Designing a minibinder against an endonuclease

The surface this binder covers is made mostly of strands, with a few loops, and mixes hydrophobic side chains with many arginines and lysines. It belongs to an endonuclease from Enterobacteriaceae, and the binder is a helical protein of 72 residues. All structures and outcomes here are computed predictions about the interface, not measurements.

Target sequence: MVTRYTKAWPEEVIRYINENITADFESGTLFRNGVKIEGSLVNPKPRQYLAFGCRINGKFRILKVHQVIFYLYHGKQAKLWIDHIDGDPLNNAISNLREVTKEQNQANMIPRKKTKSGYKGVHPRVDNKGFWATIRCNGKSHYLGQFNTAEEAAKAYDAASLELHGKYGHRNFS

Starting binder: MISFKDMIEMVKAAAEKVRQGKEDANPNFAKFLKNMDIESDEDLEDFLEQEVELAGDDDGPEMLDFLFSLAQ

Predicted structure:
Amino acid sequence: MVTRYTKAWPEEVIRYINENITADFESGTLFRNGVKIEGSLVNPKPRQYLAFGCRINGKFRILKVHQVIFYLYHGKQAKLWIDHIDGDPLNNAISNLREVTKEQNQANMIPRKKTKSGYKGVHPRVDNKGFWATIRCNGKSHYLGQFNTAEEAAKAYDAASLELHGKYGHRNFS
Amino acid sequence: MISFKDMIEMVKAAAEKVRQGKEDANPNFAKFLKNMDIESDEDLEDFLEQEVELAGDDDGPEMLDFLFSLAQ
Repeated sequence: MVTRYTKAWPEEVIRYINENITADFESGTLFRNGVKIEGSLVNPKPRQYLAFGCRINGKFRILKVHQVIFYLYHGKQAKLWIDHIDGDPLNNAISNLREVTKEQNQANMIPRKKTKSGYKGVHPRVDNKGFWATIRCNGKSHYLGQFNTAEEAAKAYDAASLELHGKYGHRNFS
Repeated sequence: MISFKDMIEMVKAAAEKVRQGKEDANPNFAKFLKNMDIESDEDLEDFLEQEVELAGDDDGPEMLDFLFSLAQ
């Protein structure tokens, strides 16, 4: 099942936030040990978000400002997607953040067979100069490369799916 | 055909230019790396892995596509 569901943070991430991050909820600003976090916009379609880097147990991690603001205000992580009411991903004031309803979340789901390319695991590049192929295995995505046509990308997906998912994978061609 | 591995190496090469202070380093990419506290190739690899754990098979190559476009 593919949904726009917020993945629960590991305990180490929750501890990091509680110990190091504070918020100004009216401005939507985060502070790390008293210093304002600037962050940067990250633009993985369909939505941009403001994110920042941190190091937790020696591993570099990205946290999303709107998710951290929501967590600190409500005392719990949102289970569903957090929407920016005015559509501005830089406006992370708590008043501009809402967890979508179950109905809205289902309406925003991308059906498995209705990707932009029409093929499973195949997506157009941001610059429109080709297509990406990706595949998930054991909760981890593997980038299969970039291709000139959606059909080439779809064939690469199918080959990887046969190797990784075996006969039970859903493939684009027979 | 540009492979996934080739694109990662091009992003890493662009990041190395930034770290070395080269005149032809992309300033938008340099600002992104600074604002995100990305300091090494290992950090870039960790960055690229994180979004894929949140997406299903139908989602795009979110971070690599974004980084490659930004580093151009």

Each round mutates the incumbent, meaning the best design so far. Residues belong to the binder unless marked as the target's.

1. F32 in helix 2 rests on target S40, and loop residue D57 on target R136. Where does the variant with F32→V and D57→R land relative to the incumbent? Result: far below it in predicted binding. Both new side chains only graze the target, the binder shifts, and M7 and N35 lose contacts. Valine may be too short, and arginine may be repelled by target R136, but their effects cannot be separated.

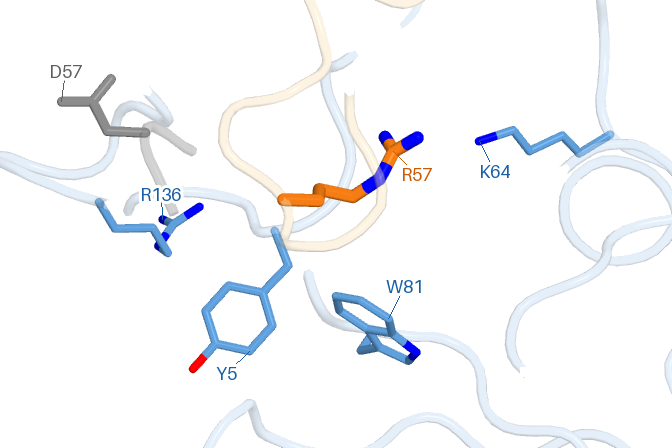
D57→R near target Y5 and R136, with the old binder laid onto the new pose (old side chain gray, new orange, target residues blue). The close-ups each come from a single predicted structure, whose polar contacts are dashed; some don't hold up in repeat predictions, and the text doesn't count them.

2. E51 in helix 3 has no steady partner, while loop residue G60 brushes target H123 and T134. In which direction do E51→L and G60→L push binding? Result: predicted binding stays about level, and the incumbent remains. In a shifted pose, L60 lies against target T134, S141 and Y143, but P61 leaves target T134 and M63 leaves target V42. Gains and losses plausibly cancel.

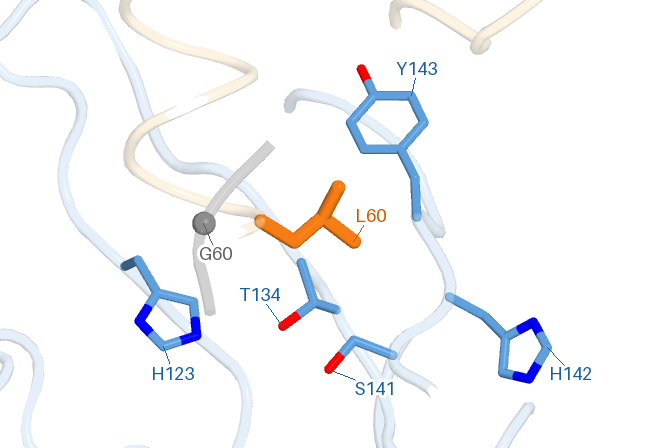
G60→L with target T134, S141 and Y143.

3. F4 touches target Y143, M36 sits among target S40, A51, F52 and I62, and I38 meets target F60. Are F4→I, M36→R and I38→V together beneficial, detrimental or neutral? Result: strongly detrimental in the prediction. The binder can no longer be placed reliably. A likely cause is the charge that R36 brings to a largely nonpolar patch, though the other mutations may contribute.

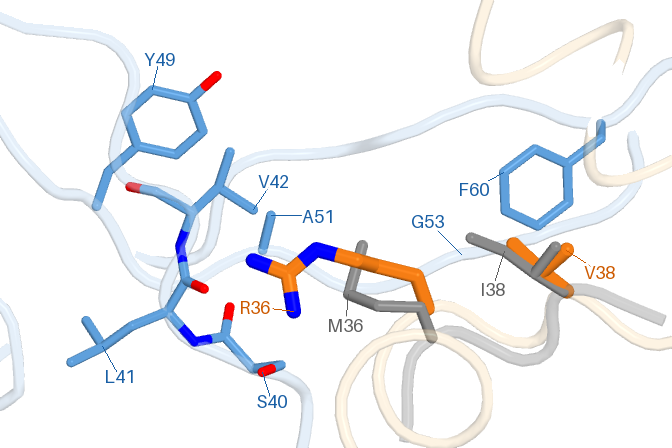
M36→R and I38→V laid onto the earlier pose, near target S40, A51 and F60.

4. L54 in helix 3 grazes target K64, and loop residue G56 grazes target V2 and R136. After L54→E and G56→S, does binding go down? Result: no, predicted binding goes up, and this variant becomes the incumbent. Both new residues touch the target only lightly, while F32 reaches target V42 and E49 forms a salt bridge with target K59. Extra negative charge may suit these basic surroundings, although direct contacts explain little.

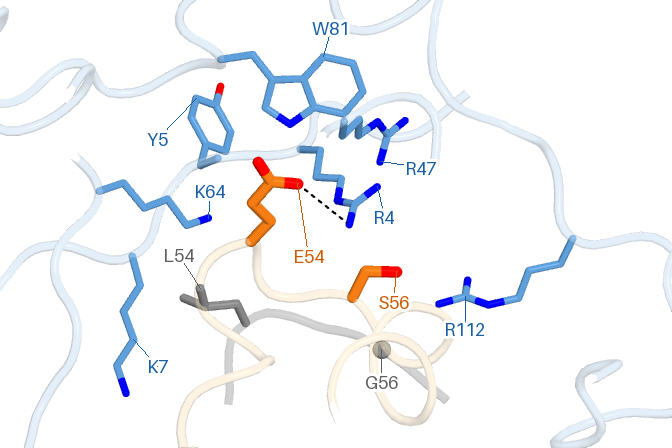
L54→E and G56→S with target R4, K64 and R112.

5. M7 in helix 1 contacts target W132 and Q146, while loop residues I38 and E39 meet target F60 and R55, respectively. Where do M7→L, I38→F and E39→D place the design? Result: below the incumbent, as modelled. L7 keeps only target W132, F38 adds target I62, and D39 preserves the salt bridge. E49 loses its bridge and Q50 a hydrogen bond, perhaps because the bulkier F38 disturbs helix 3.

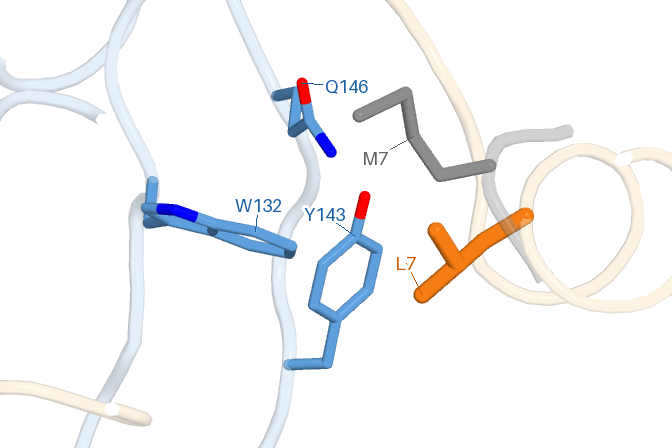
M7→L with target W132, Y143 and Q146.

6. Loop acids D37, E39 and D59 form salt bridges with target R32, R55 and R4, respectively. Which way do D37→M, E39→A and D59→P move binding? Result: downward, by prediction. Those bridges vanish, M37 settles against target G53, and the binder moves. New polar contacts elsewhere apparently cannot replace the pairing of acids with arginines.

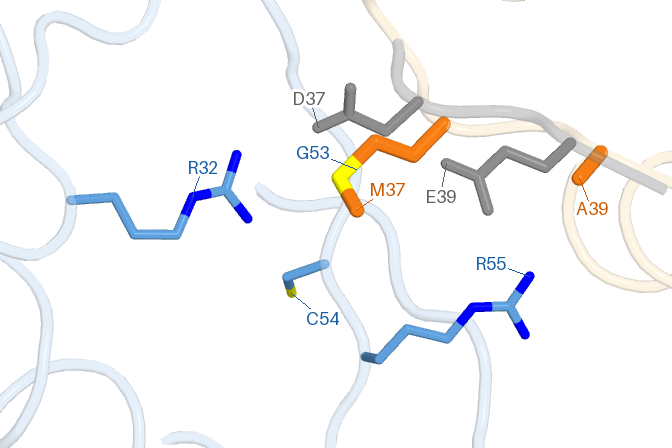
D37→M and E39→A with target R32, G53 and R55.

7. F4 leans on target Y143, D37 pairs with target R32, and D57 pairs with target R136. Do F4→L, D37→R and D57→E help, harm or change nothing? Result: they harm predicted binding. L4 keeps its partner, and E57 turns to target H123 and Y157. R37 retains a backbone hydrogen bond but puts positive charge beside target R32 and R55, making repulsion a reasonable suspect.

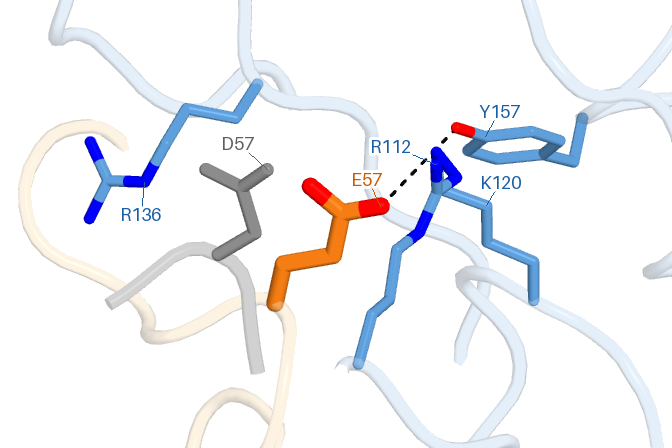
D57→E with target R112, R136 and Y157.

8. F47 in helix 3 covers target F60 and I62, D57 bridges to target R136, and E62 in helix 4 skims target N43. Does binding fall after F47→M, D57→E and E62→R? Result: no, it is predicted to rise, and all three mutations carry forward. M47 keeps both partners, E57 loses the bridge, and R62 lies near the like charges of target R4 and R47. The gain may arise indirectly: V52 now meets target Y143, E54 bridges to target R61, and the A55 backbone bonds to target R136.

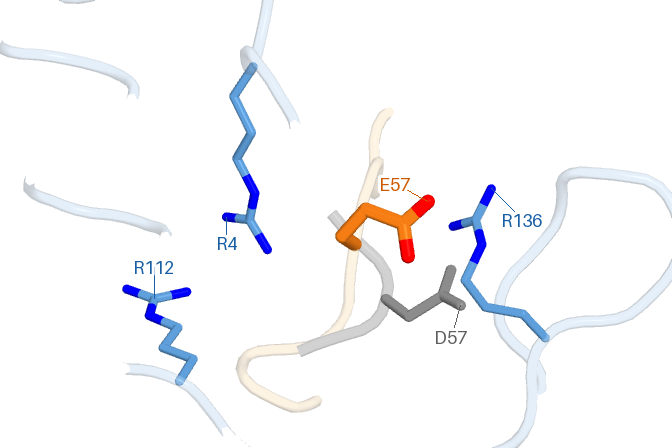
D57→E with target R4, R112 and R136.

9. E39 pairs with target R55, and the backbone of E53 in helix 3 bonds to target K7. Where does the variant with E39→Y and E53→Q land? Result: on par in the prediction, so the incumbent stays. Y39 lies against target R55 and Q53 keeps the backbone bond, though E49 loses its bridge. The charge at position 39 seems dispensable, at least when a ring can lie against the arginine.

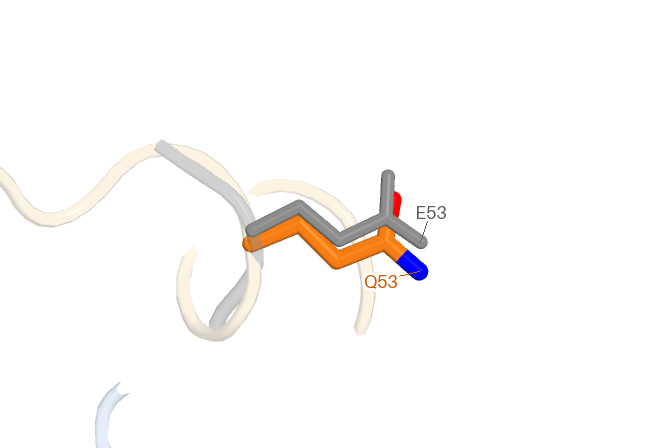
A close-up of E53→Q.

10. E51 now hydrogen-bonds to target Y143, G60 brushes target H123 and T134, and F66 in helix 4 covers target V42 and N43. In which direction do E51→L, G60→S and F66→L push binding? Result: downward, as computed. L51 trades its hydrogen bond for contact with target I62, S60 adds little, and L66 reaches only target V42. Losing the bond or the aromatic ring could account for the drop.

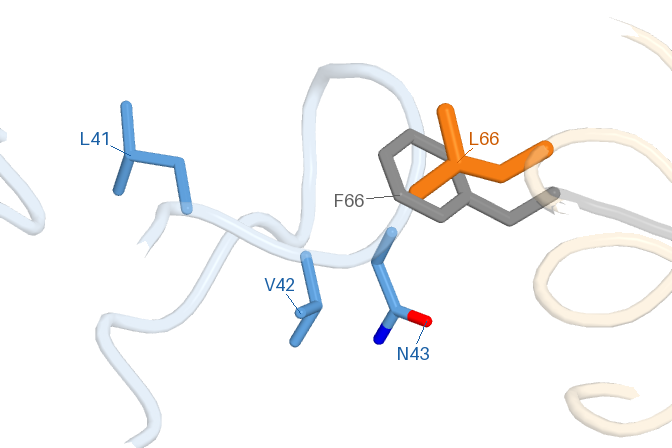
F66→L with target L41, V42 and N43.

11. F4 contacts target Y143, D46 in helix 3 lies along target K59 and F60, and E57 grazes target R136. Which label fits F4→Y, D46→N and E57→D: beneficial, detrimental or neutral? Result: neutral for predicted binding, leaving the incumbent in place. Y4 and N46 keep the packing, although the hydrogen bond from position 46 to the target F60 backbone disappears. D57 makes only light contact. These conservative swaps probably preserve enough shape to be tolerated.

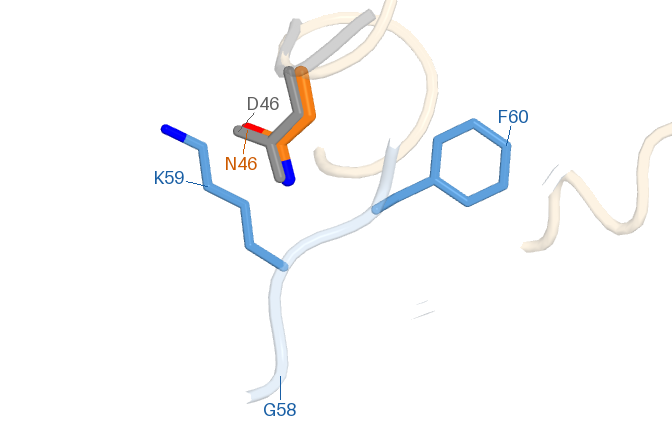
D46→N with target G58, K59 and F60.

12. F4 and loop residue P61 share target Y143, and P61 also meets target W132 and T134. After F4→L and P61→R, does binding weaken? Result: no, it is predicted to stay level, and the incumbent is kept. Neither new residue holds a steady contact, the pose changes, and M1, I2 and M7 lose interactions. The contacts do not explain this tolerance.

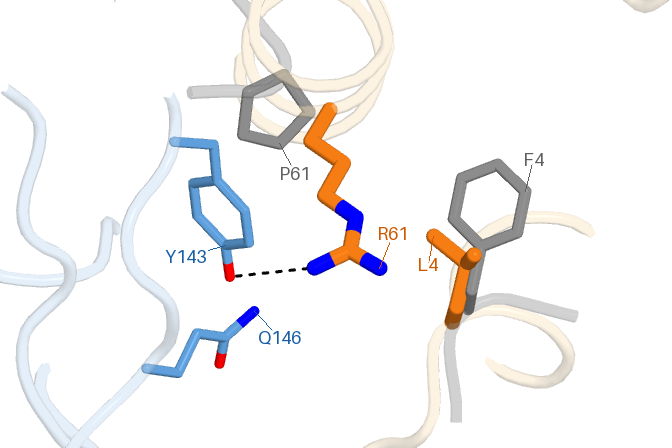
P61→R and F4→L near target Y143 and Q146, with the old binder laid onto the new pose.

13. M36 occupies the patch around target A51, F52 and I62, while E39 and D43 both pair with target R55, and D43 also touches target F60. Where do M36→Y, E39→Q and D43→L leave the design? Result: far below the incumbent, with no trustworthy predicted pose. Since round 9 tolerates an uncharged residue at 39, the bulk of Y36 or the loss of D43 is the likelier cause.

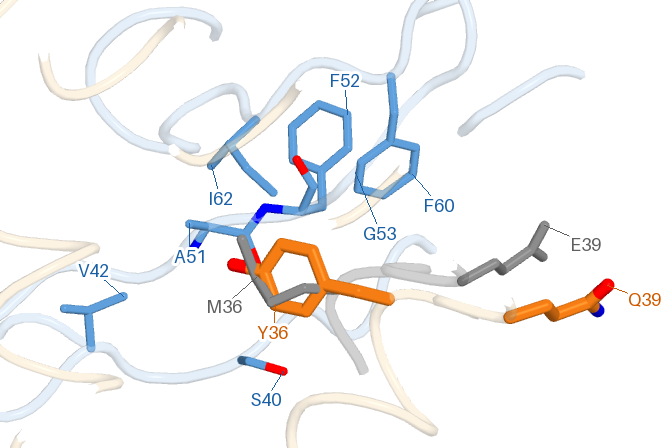
M36→Y and E39→Q with target A51, F52, F60 and I62.

14. D59 bridges to target R4 and R112, and F66 rests on target V42 and N43. Which way do D59→I and F66→Y send binding? Result: downward, in the model. Y66 keeps its partners and adds target P44, but I59 merely brushes target H123, and E54 loses its bridge too. As in round 6, removing the acid at 59 is a plausible cost.

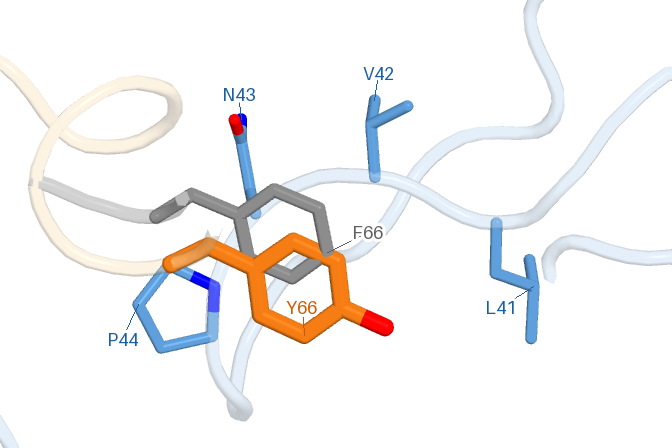
F66→Y with target V42, N43 and P44.

15. In helix 4, L64 touches target W132, and F66 touches target V42 and N43. Are L64→K and F66→W beneficial, detrimental or neutral? Result: detrimental to predicted binding. K64 ends up near the positive target R136, while W66 extends to target P44 and V126. The binder shifts, and M1, I2 and F4 lose contacts. Repulsion, lost hydrophobic packing or the larger ring may be responsible.

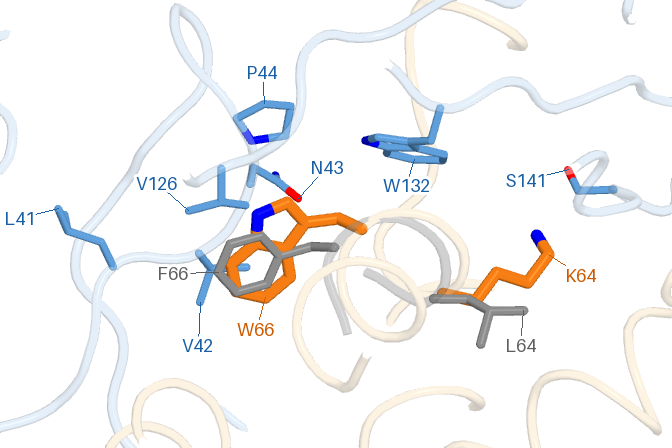
F66→W and L64→K near target V42, P44 and W132, with the old binder laid onto the new pose.

16. D43 in helix 3 engages target R55 and F60, the E53 backbone bonds to target K7, and terminal Q72 skims target R125, D127 and K129. Does binding drop with D43→V, E53→Y and Q72→W? Result: yes, the predicted drop is large. V43 keeps only target F60, Y53 moves to target K140, and W72 finds no steady partner. D37 and E39 also lose their bonds to target R55, suggesting that D43 supports a network around that arginine.

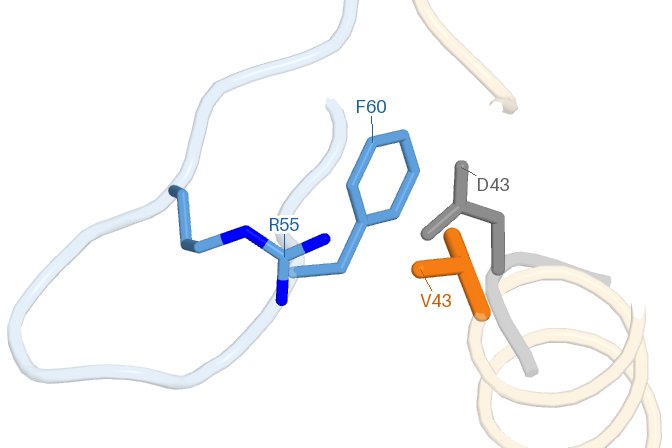
D43→V with target R55 and F60.

17. M36 nestles against target G39, S40, A51, F52 and I62, and D37 pairs with target R32. Where does the variant with M36→W and D37→E land? Result: far below the incumbent in predicted binding. W36 spreads to target G53 and F60 and hydrogen-bonds to target S40, while E37 loses the salt bridge despite keeping its charge. Broader contact need not mean better fit, and both larger side chains may strain the local geometry.

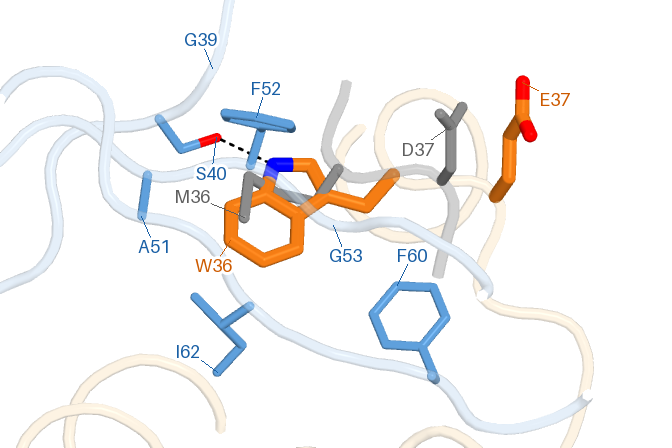
M36→W and D37→E with target S40, F52, F60 and I62.

The best design overall comes from round 8 and is predicted to bind better than the start. It carries F47→M, L54→E, G56→S, D57→E and E62→R.

Final binder: MISFKDMIEMVKAAAEKVRQGKEDANPNFAKFLKNMDIESDEDLEDMLEQEVEEASEDDGPRMLDFLFSLAQ

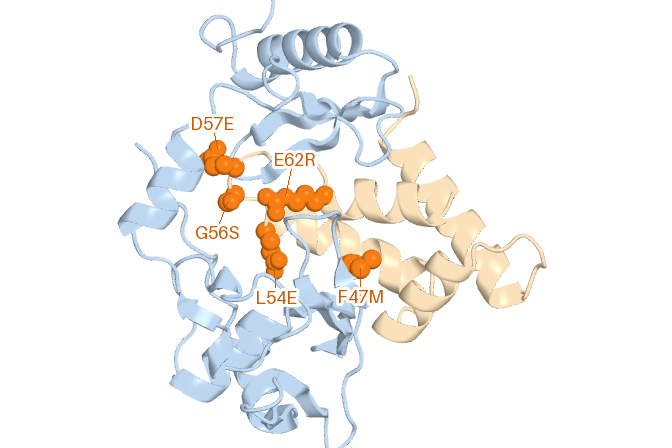
The whole final complex, with the target pale blue, the binder pale orange and side chains that differ from the start as orange spheres.

What does this target want? Every round changes several residues, so lessons about single positions are inferences. The predictions most clearly favor a flexible, nonpolar methionine at 36 against target A51, F52 and I62, and an aspartate at 43 facing target R55. They also favor aspartate at 37 for target R32 and at 59 for target R4 and R112. In helix 3, the favored design has methionine at 47 over target F60 and I62, and glutamate at 54 beside target R61. In helix 4, it keeps leucine at 64 on target W132 and phenylalanine at 66 on target V42 and N43.

Positions 4, 39, 46 and 61 appear more forgiving. The predictions disfavor charged or aromatic residues at 36, replacing the aspartates at 37, 43 and 59, and positive charge at 37, 57 or 64, although arginine is tolerated at 61 and 62. Overall, they favor well-placed acids around closely fitting hydrophobic side chains over simply adding bulk.